# A helical minibinder against the Rieske domain of choline monooxygenase

A tryptophan at the very start of the target sequence marks one end of this site, which continues across β-strands bearing aromatic and small side chains to a glutamate on a helix. The target is the Rieske domain of chloroplastic choline monooxygenase from Beta vulgaris, and the binder has 67 residues. All structures and outcomes here are computed, and none comes from an assay.

Target: WQVAGYSEQVKEKNQYFTGSLGNVEYLVSRDGQGELHAFHNVCTHRASILACGSGKKSCFVCPYHGWVYGLDGSLAKASKATETQNLDPKELGLAPLKVAEWGPFILI

Starting binder: SLSEKDYERLFREMMREAMREYKKFKRKKKEAGGDKKEKRRLHRQLMAAYQRINEKMMRRLEELANQ

Modelled complex:
């Protein structure tokens, strides 16, 4: 386990933050159900950085091709779906990381 | 080699260090009041401290694993 952040960064639904642990770019979110998630901060379409900074969002939008991800990491919309017709959308969600809330800390 | 006891001891030490830095951050953030620029600076300082704490823990784990 490594210390990635603190609970206040994601105390409310739809909050998120990003950061780095060594060579790993990560994204931590609190979804609309109140569940805590962490992911590699990489769009599964073109391997670009998905989100920057911190704040509140109802979804993440890839800046290159407009793929839309839920805060739970699910792929909600692929604007160029014709390029992905042979791909299972359930397999194209964000790559997960283990995450824990421990006291005032978020660990990954 | 690295035992479970060694890992747990190092983890507790890491978390104590993280808690000291967090408490310092909270105190200074309260003192900053409504100064959002200072709060962002304090946040960056806390993240830098966590980076150092994580790196220290990784080095200590590697040292024990090599014994």
């Amino acid at each position: 386990w490594q210390v990635a952040g603190y609970s206040e960064q994601v105390k409310e639904k739809n909050q998120y933050f990003t950061g780095s642990l060594g060579n790993v770019e990560y994204l931590v979110s609190r979804d609309g159900q109140g569940e805590l998630h962490a992911f590699h901060n990489v769009c599964t379409h073109r391997a670009s950085i998905l989100a920057c900074g911190s704040g509140k969002k109802s979804c993440f939008v890839c800046p290159y091709h407009g793929w839309v991800y839920g805060l739970d990491g699910s792929l909600a919309k692929a604007s160029k779906a014709t390029e992905t017709q042979n791909l299972d959308p359930k397999e194209l969600g964000l790559a997960p990381l283990k995450v824990a809330e421990w006291g005032p800390f978020i660990l990954i | 080699s690295l035992s479970e006891k060694d890992y747990e001891r190092l983890f507790r030490e890491m978390m104590r260090e993280a808690m000291r830095e967090y408490k310092k951050f909270k105190r200074k953030k309260k003192e900053a009041g409504g100064d959002k620029k200072e709060k962002r600076r304090l946040h960056r300082q806390l993240m830098a401290a966590y980076q150092r704490i994580n790196e220290k823990m990784m080095r200590r784990l590697e040292e024990l694993a090599n014994q």

The binder's first helix runs from target W1 across F105 to Y6 and E8. Its second lies along the target stretch from Q2 to Y6. Mutations are always in the binder, and each round is compared with the incumbent, the best design so far.

## Round 1

H43D with Y50F is a predicted improvement. On the second helix, D43 keeps the histidine's hydrogen bond to target Y6 while giving up its packing. F50 covers target V3, G5 and F105 as the tyrosine did, and this nonpolar patch may suit a ring without a hydroxyl. Neither mutation can be credited alone, and both carry forward.

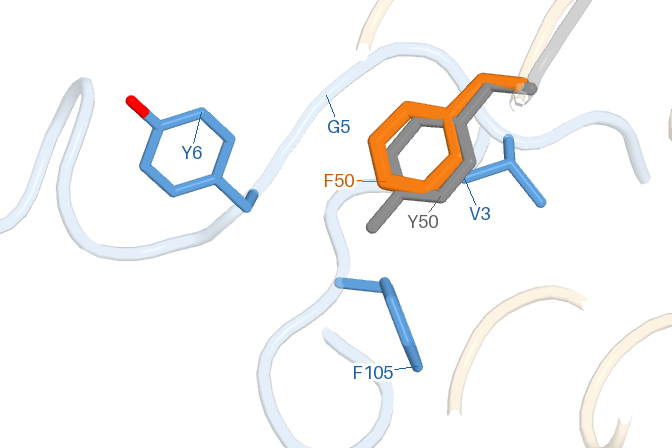
Y50F near target V3, G5, Y6 and F105, with the old side chain gray, the new one orange and target residues blue. Each close-up shows one of several predicted models, with close polar atoms joined by dashes; the text follows the consensus of the predictions, so the two can differ.

## Round 2

The A18F, Y22M, D43M variant is predicted to bind far worse, and the model cannot place it reliably. In the incumbent, little A18 sits against target F105, and Y22 spans target Y6, P104 and F105. Crowding at 18, the missing ring at 22 or the loss of D43's hydrogen bond could each contribute.

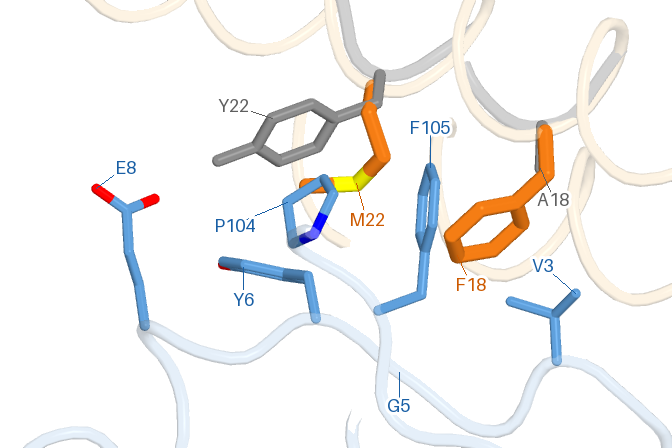
Y22M and A18F, laid onto the earlier pose, near target Y6, E8, P104 and F105.

## Round 3

With F11L, F25H and F50R, predicted affinity falls steeply. No dependable pose emerges. These phenylalanines cover target W1 and L107, Y6, and the patch around G5, respectively. I suspect arginine's charge is especially costly on that patch, but it is not tested alone.

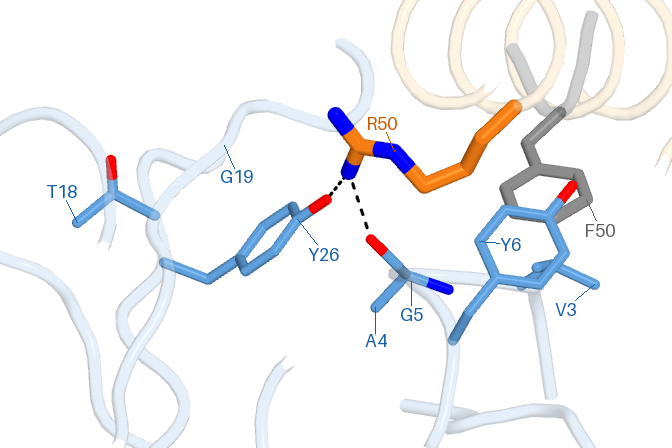
F50R near target V3, G5, Y6 and T18.

## Round 4

The M14I, M15I, A18Q variant binds worse in the model. On the first helix, I14 lets go of target V3, although Q18 reaches both V3 and F105. M15 lies among target V3, W102, F105 and L107, whereas I15 retains only W102. The shorter, branched isoleucine probably cannot follow methionine's path.

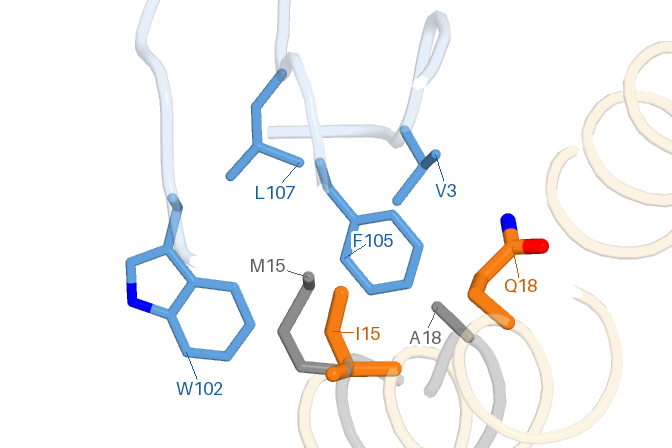
M15I and A18Q near target V3, W102, F105 and L107.

## Round 5

I read Y7F with M15I as a predicted loss for binding. Lacking the hydroxyl, F7 cannot hydrogen-bond to the backbone of target W1 and merely brushes that residue. I15 again keeps only target W102, which strengthens the case for methionine without isolating it.

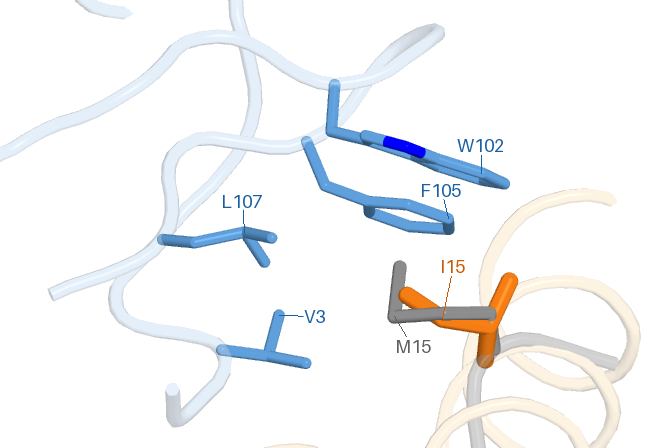
M15I near target V3, W102, F105 and L107.

## Round 6

Grafting Y7A, M15E and K29R onto the incumbent greatly loosens its predicted grip. The pose becomes uncertain. Alanine cannot make Y7's hydrogen bond, and glutamate would bring charge into M15's hydrophobic surroundings, a likely penalty. K29 only grazes target Y6, so it has little contact to lose.

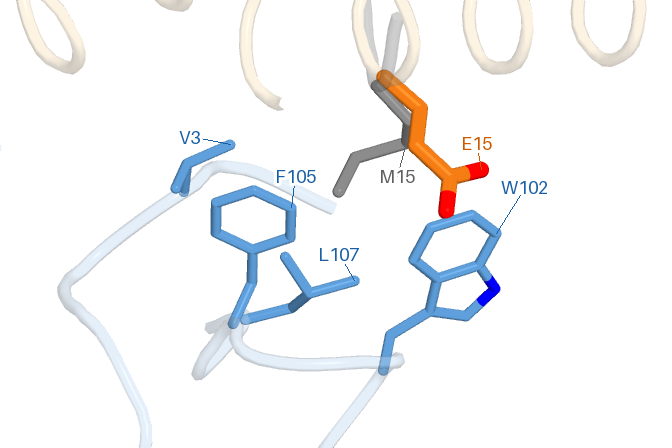
M15E, laid onto the earlier pose, near target V3, W102, F105 and L107.

## Round 7

F11I, M47Q and F50P add up to a large predicted setback. The binder shifts: I11 trades target W1 and L107 for W102, Q47 leaves target G5 to hydrogen-bond with T18, and P50 meets target V3 and A4. Binder M15 also loses target V3 and F105. Proline removes a ring and probably distorts the second helix, which could explain the movement.

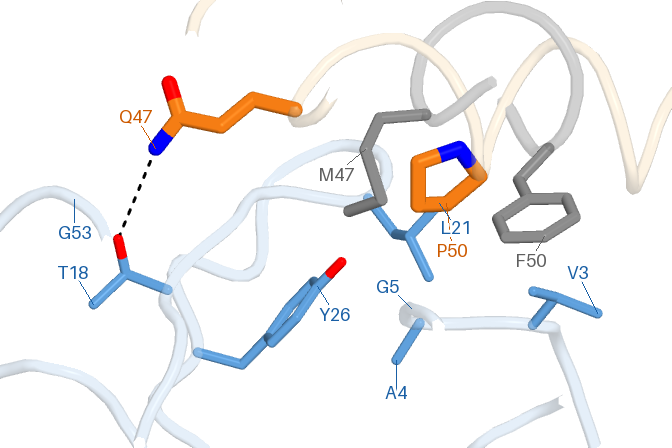
F50P and M47Q near target V3, A4, G5 and T18.

## Round 8

The Y7F, A18I, N54Y variant is expected to bind far worse, with no trustworthy placement. In the incumbent, N54 rests against target Q2 and hydrogen-bonds to the backbone of V3, a job well suited to a short amide. Tyrosine is unlikely to reproduce that geometry. The variant also loses Y7's hydroxyl and adds bulk beside target F105.

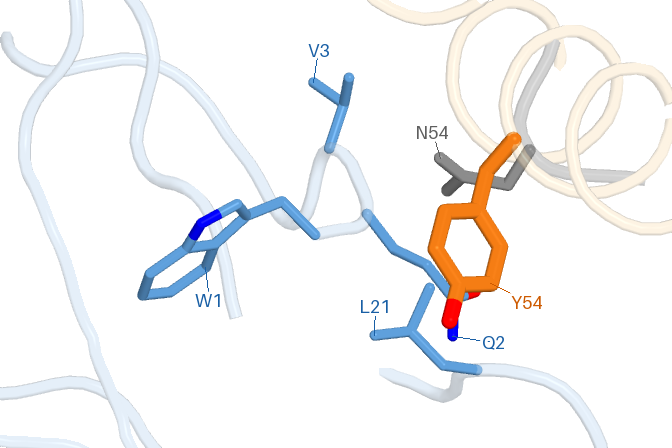
N54Y, laid onto the earlier pose, near target W1, Q2, V3 and L21.

## Round 9

When K26R and D43M go in, computed affinity falls. K26 forms a salt bridge with target E8, but R26, despite its matching charge, makes only glancing contact. M43 leans against target Y6 without aspartate's hydrogen bond. Either missing polar interaction might account for the decline.

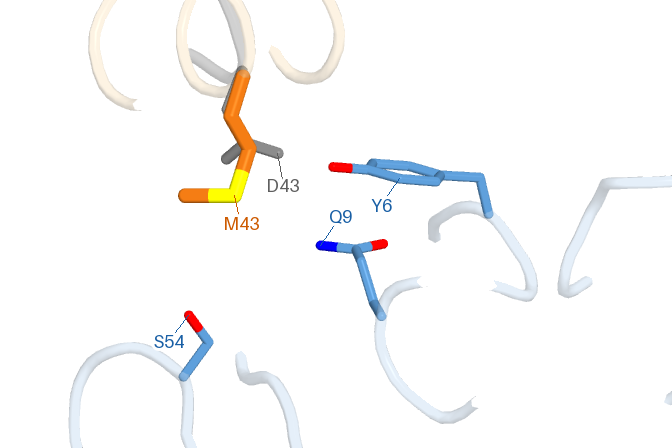
D43M near target Y6, Q9 and S54.

## Round 10

For M14W with F25L, the prediction is much weaker binding. The model finds no convincing arrangement. Tryptophan may be too large where M14 meets target V3, while leucine removes the flat face that F25 offers target Y6.

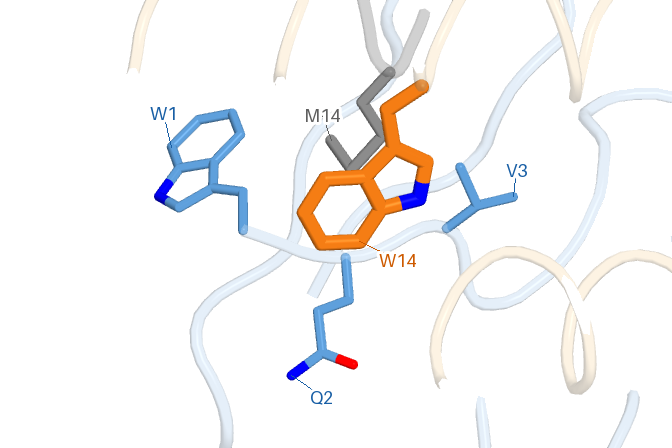
M14W near target W1, Q2 and V3.

## Round 11

As I see it, L46I, F50L and N54L amount to a heavy predicted loss, and the pose is unresolved. All lie on the second helix. Isoleucine reshapes the side chain beside target Y6, L50 has no ring to cover target G5, and L54's side chain cannot hydrogen-bond to target V3. Hydrophobicity alone seems insufficient here.

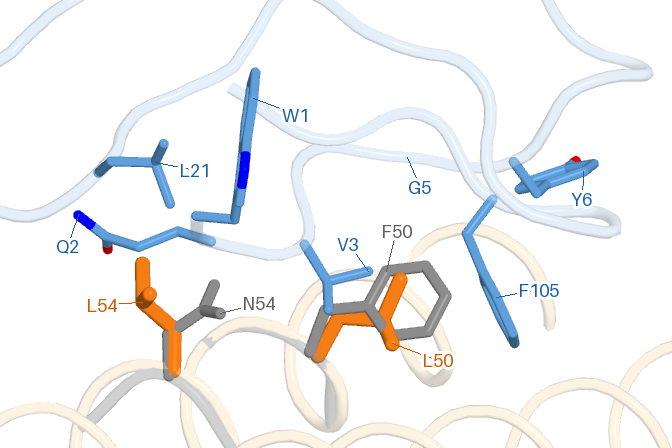
F50L and N54L, laid onto the earlier pose, near target Q2, V3, G5 and F105.

## Round 12

Adding M15L, Y22E and F25M sharply weakens the modelled grip. Without a reliable pose, I can only reason from the incumbent. Both rings that the first helix sets against target Y6 are gone, E22 would put negative charge near target E8, and leucine has less reach than M15.

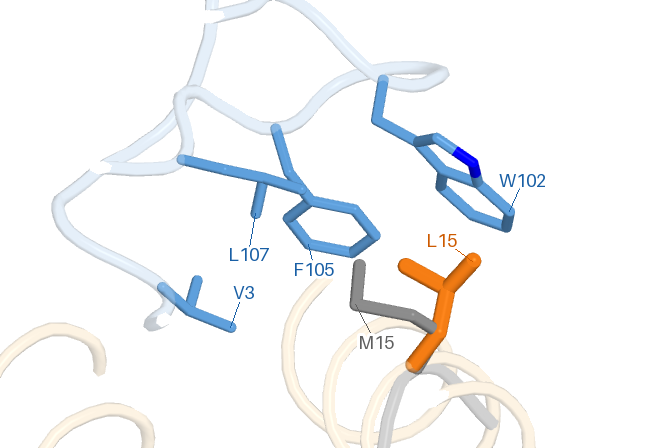
M15L, laid onto the earlier pose, near target V3, W102, F105 and L107.

## Round 13

F11I with M47L is a major setback in the prediction. I11 only skims target W1 and W102, where phenylalanine lay against W1 and L107. L47 contacts target Y6 instead of G5, and binder M15 loses target V3. Binder F50 and M58 pick up contacts, but these apparently cannot repay the lost hydrophobic fit.

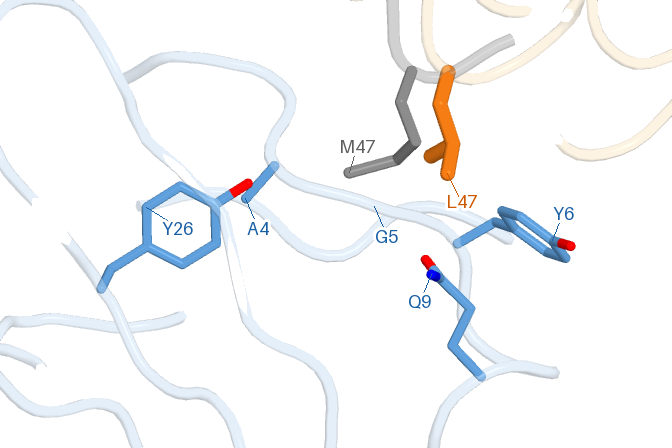
M47L near target A4, G5, Y6 and Q9.

## Round 14

The Y22F, K29E, M57H variant is predicted to bind better. F22 keeps the ring against target Y6, P104 and F105, though the hydrogen bond to E8 disappears. H57 lightly touches target W1, and binder M14 and M58 gain contact with target Q2. E29 sits near the like-charged target E8, which should be unfavorable, so the contacts do not fully explain the gain. All three mutations carry forward.

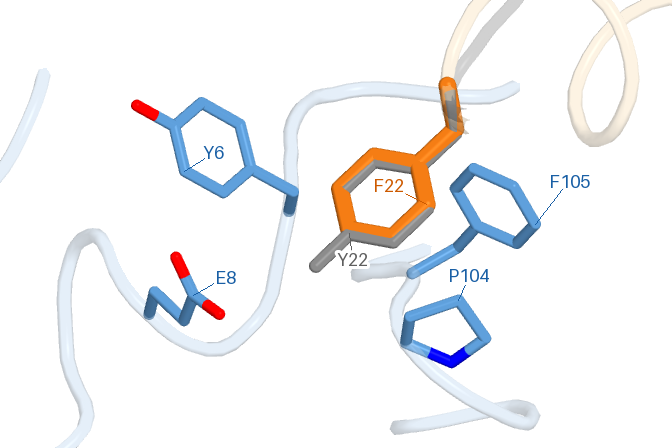
Y22F near target Y6, E8, P104 and F105.

## Round 15

With K23L, K24E and K39L, predicted affinity holds about steady. Positions 23 and 24 make no lasting target contact before or after, and L39 gives up only the lysine's faint touch on target Y6. These positions appear peripheral, and the incumbent stays.

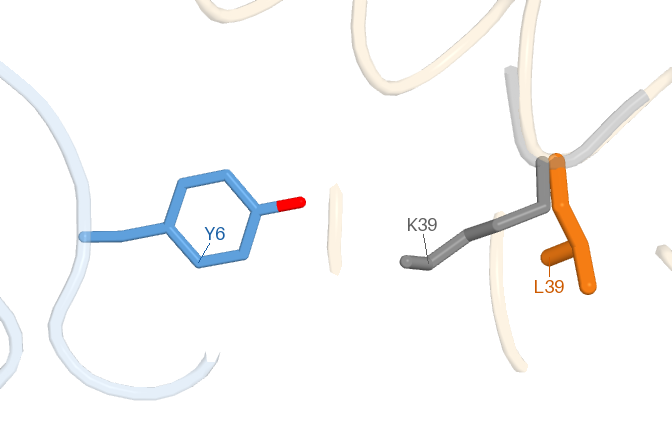
K39L near target Y6.

## Round 16

The K26Q, K39I, M58F variant binds worse in the model. Neutral Q26 loses the salt bridge to target E8, and both F58 and M14 lose contact with target Q2. Since position 39 tolerated leucine, I suspect the mutations at 26 and 58 more than I39.

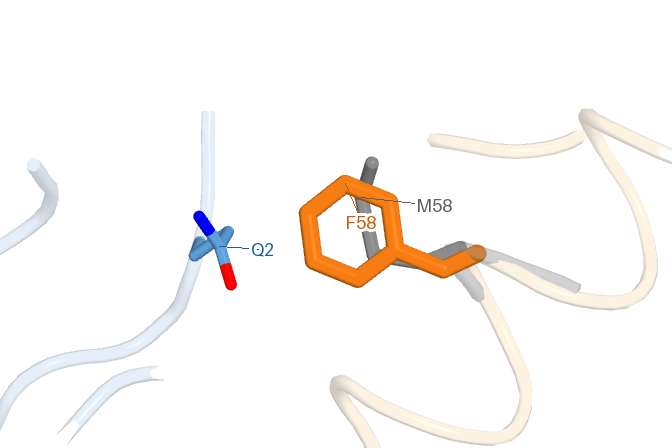
M58F near target Q2.

## The best design

The best design comes from round 14 and carries Y22F, K29E, H43D, Y50F and M57H. It is predicted to bind far better than the starting binder, with a confidently modelled interface.

Final binder: SLSEKDYERLFREMMREAMREFKKFKRKEKEAGGDKKEKRRLDRQLMAAFQRINEKHMRRLEELANQ

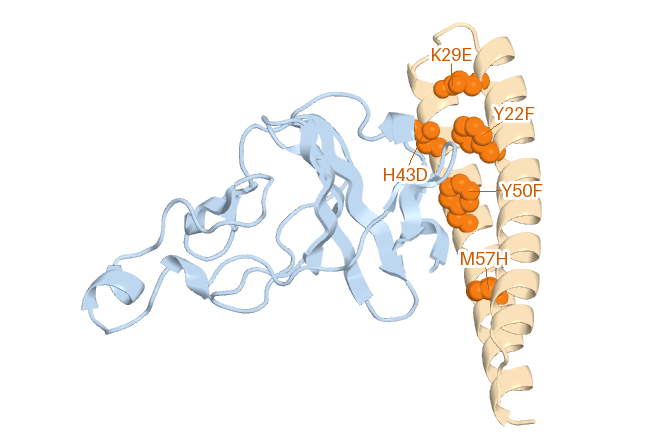
The final complex, with the target pale blue, the binder pale orange and side chains that differ from the start as orange spheres.

## What this target wants

Every round combines mutations, so preferences at individual positions remain inferences. The predictions favor a closely fitted hydrophobic center, with binder F11 against target W1, W102 and L107, and long, flexible M15 among target V3, W102, F105 and L107. They favor small A18 beside target F105, M19 and a ring at 22 against target P104 and F105, and M47 and F50 over target G5. Binder F22, F25 and L46 gather around target Y6, while M14 and M58 meet target Q2.

Around that center, the predictions favor specific polar partners: binder K26 for target E8, D43 for target Y6, and N54 for the backbone of target V3. Binder Q51 also hydrogen-bonds to the backbone of target S20, though it is never varied. Positions 23, 24 and 39 look tolerant.

The variants predicted to fare poorly suggest avoiding charge at 15 or 50, proline in the second helix, branched substitutes for M15, and extra bulk at 14 or 18. Above all, the predictions favor keeping the aromatic rings at 11, 22, 25 and 50.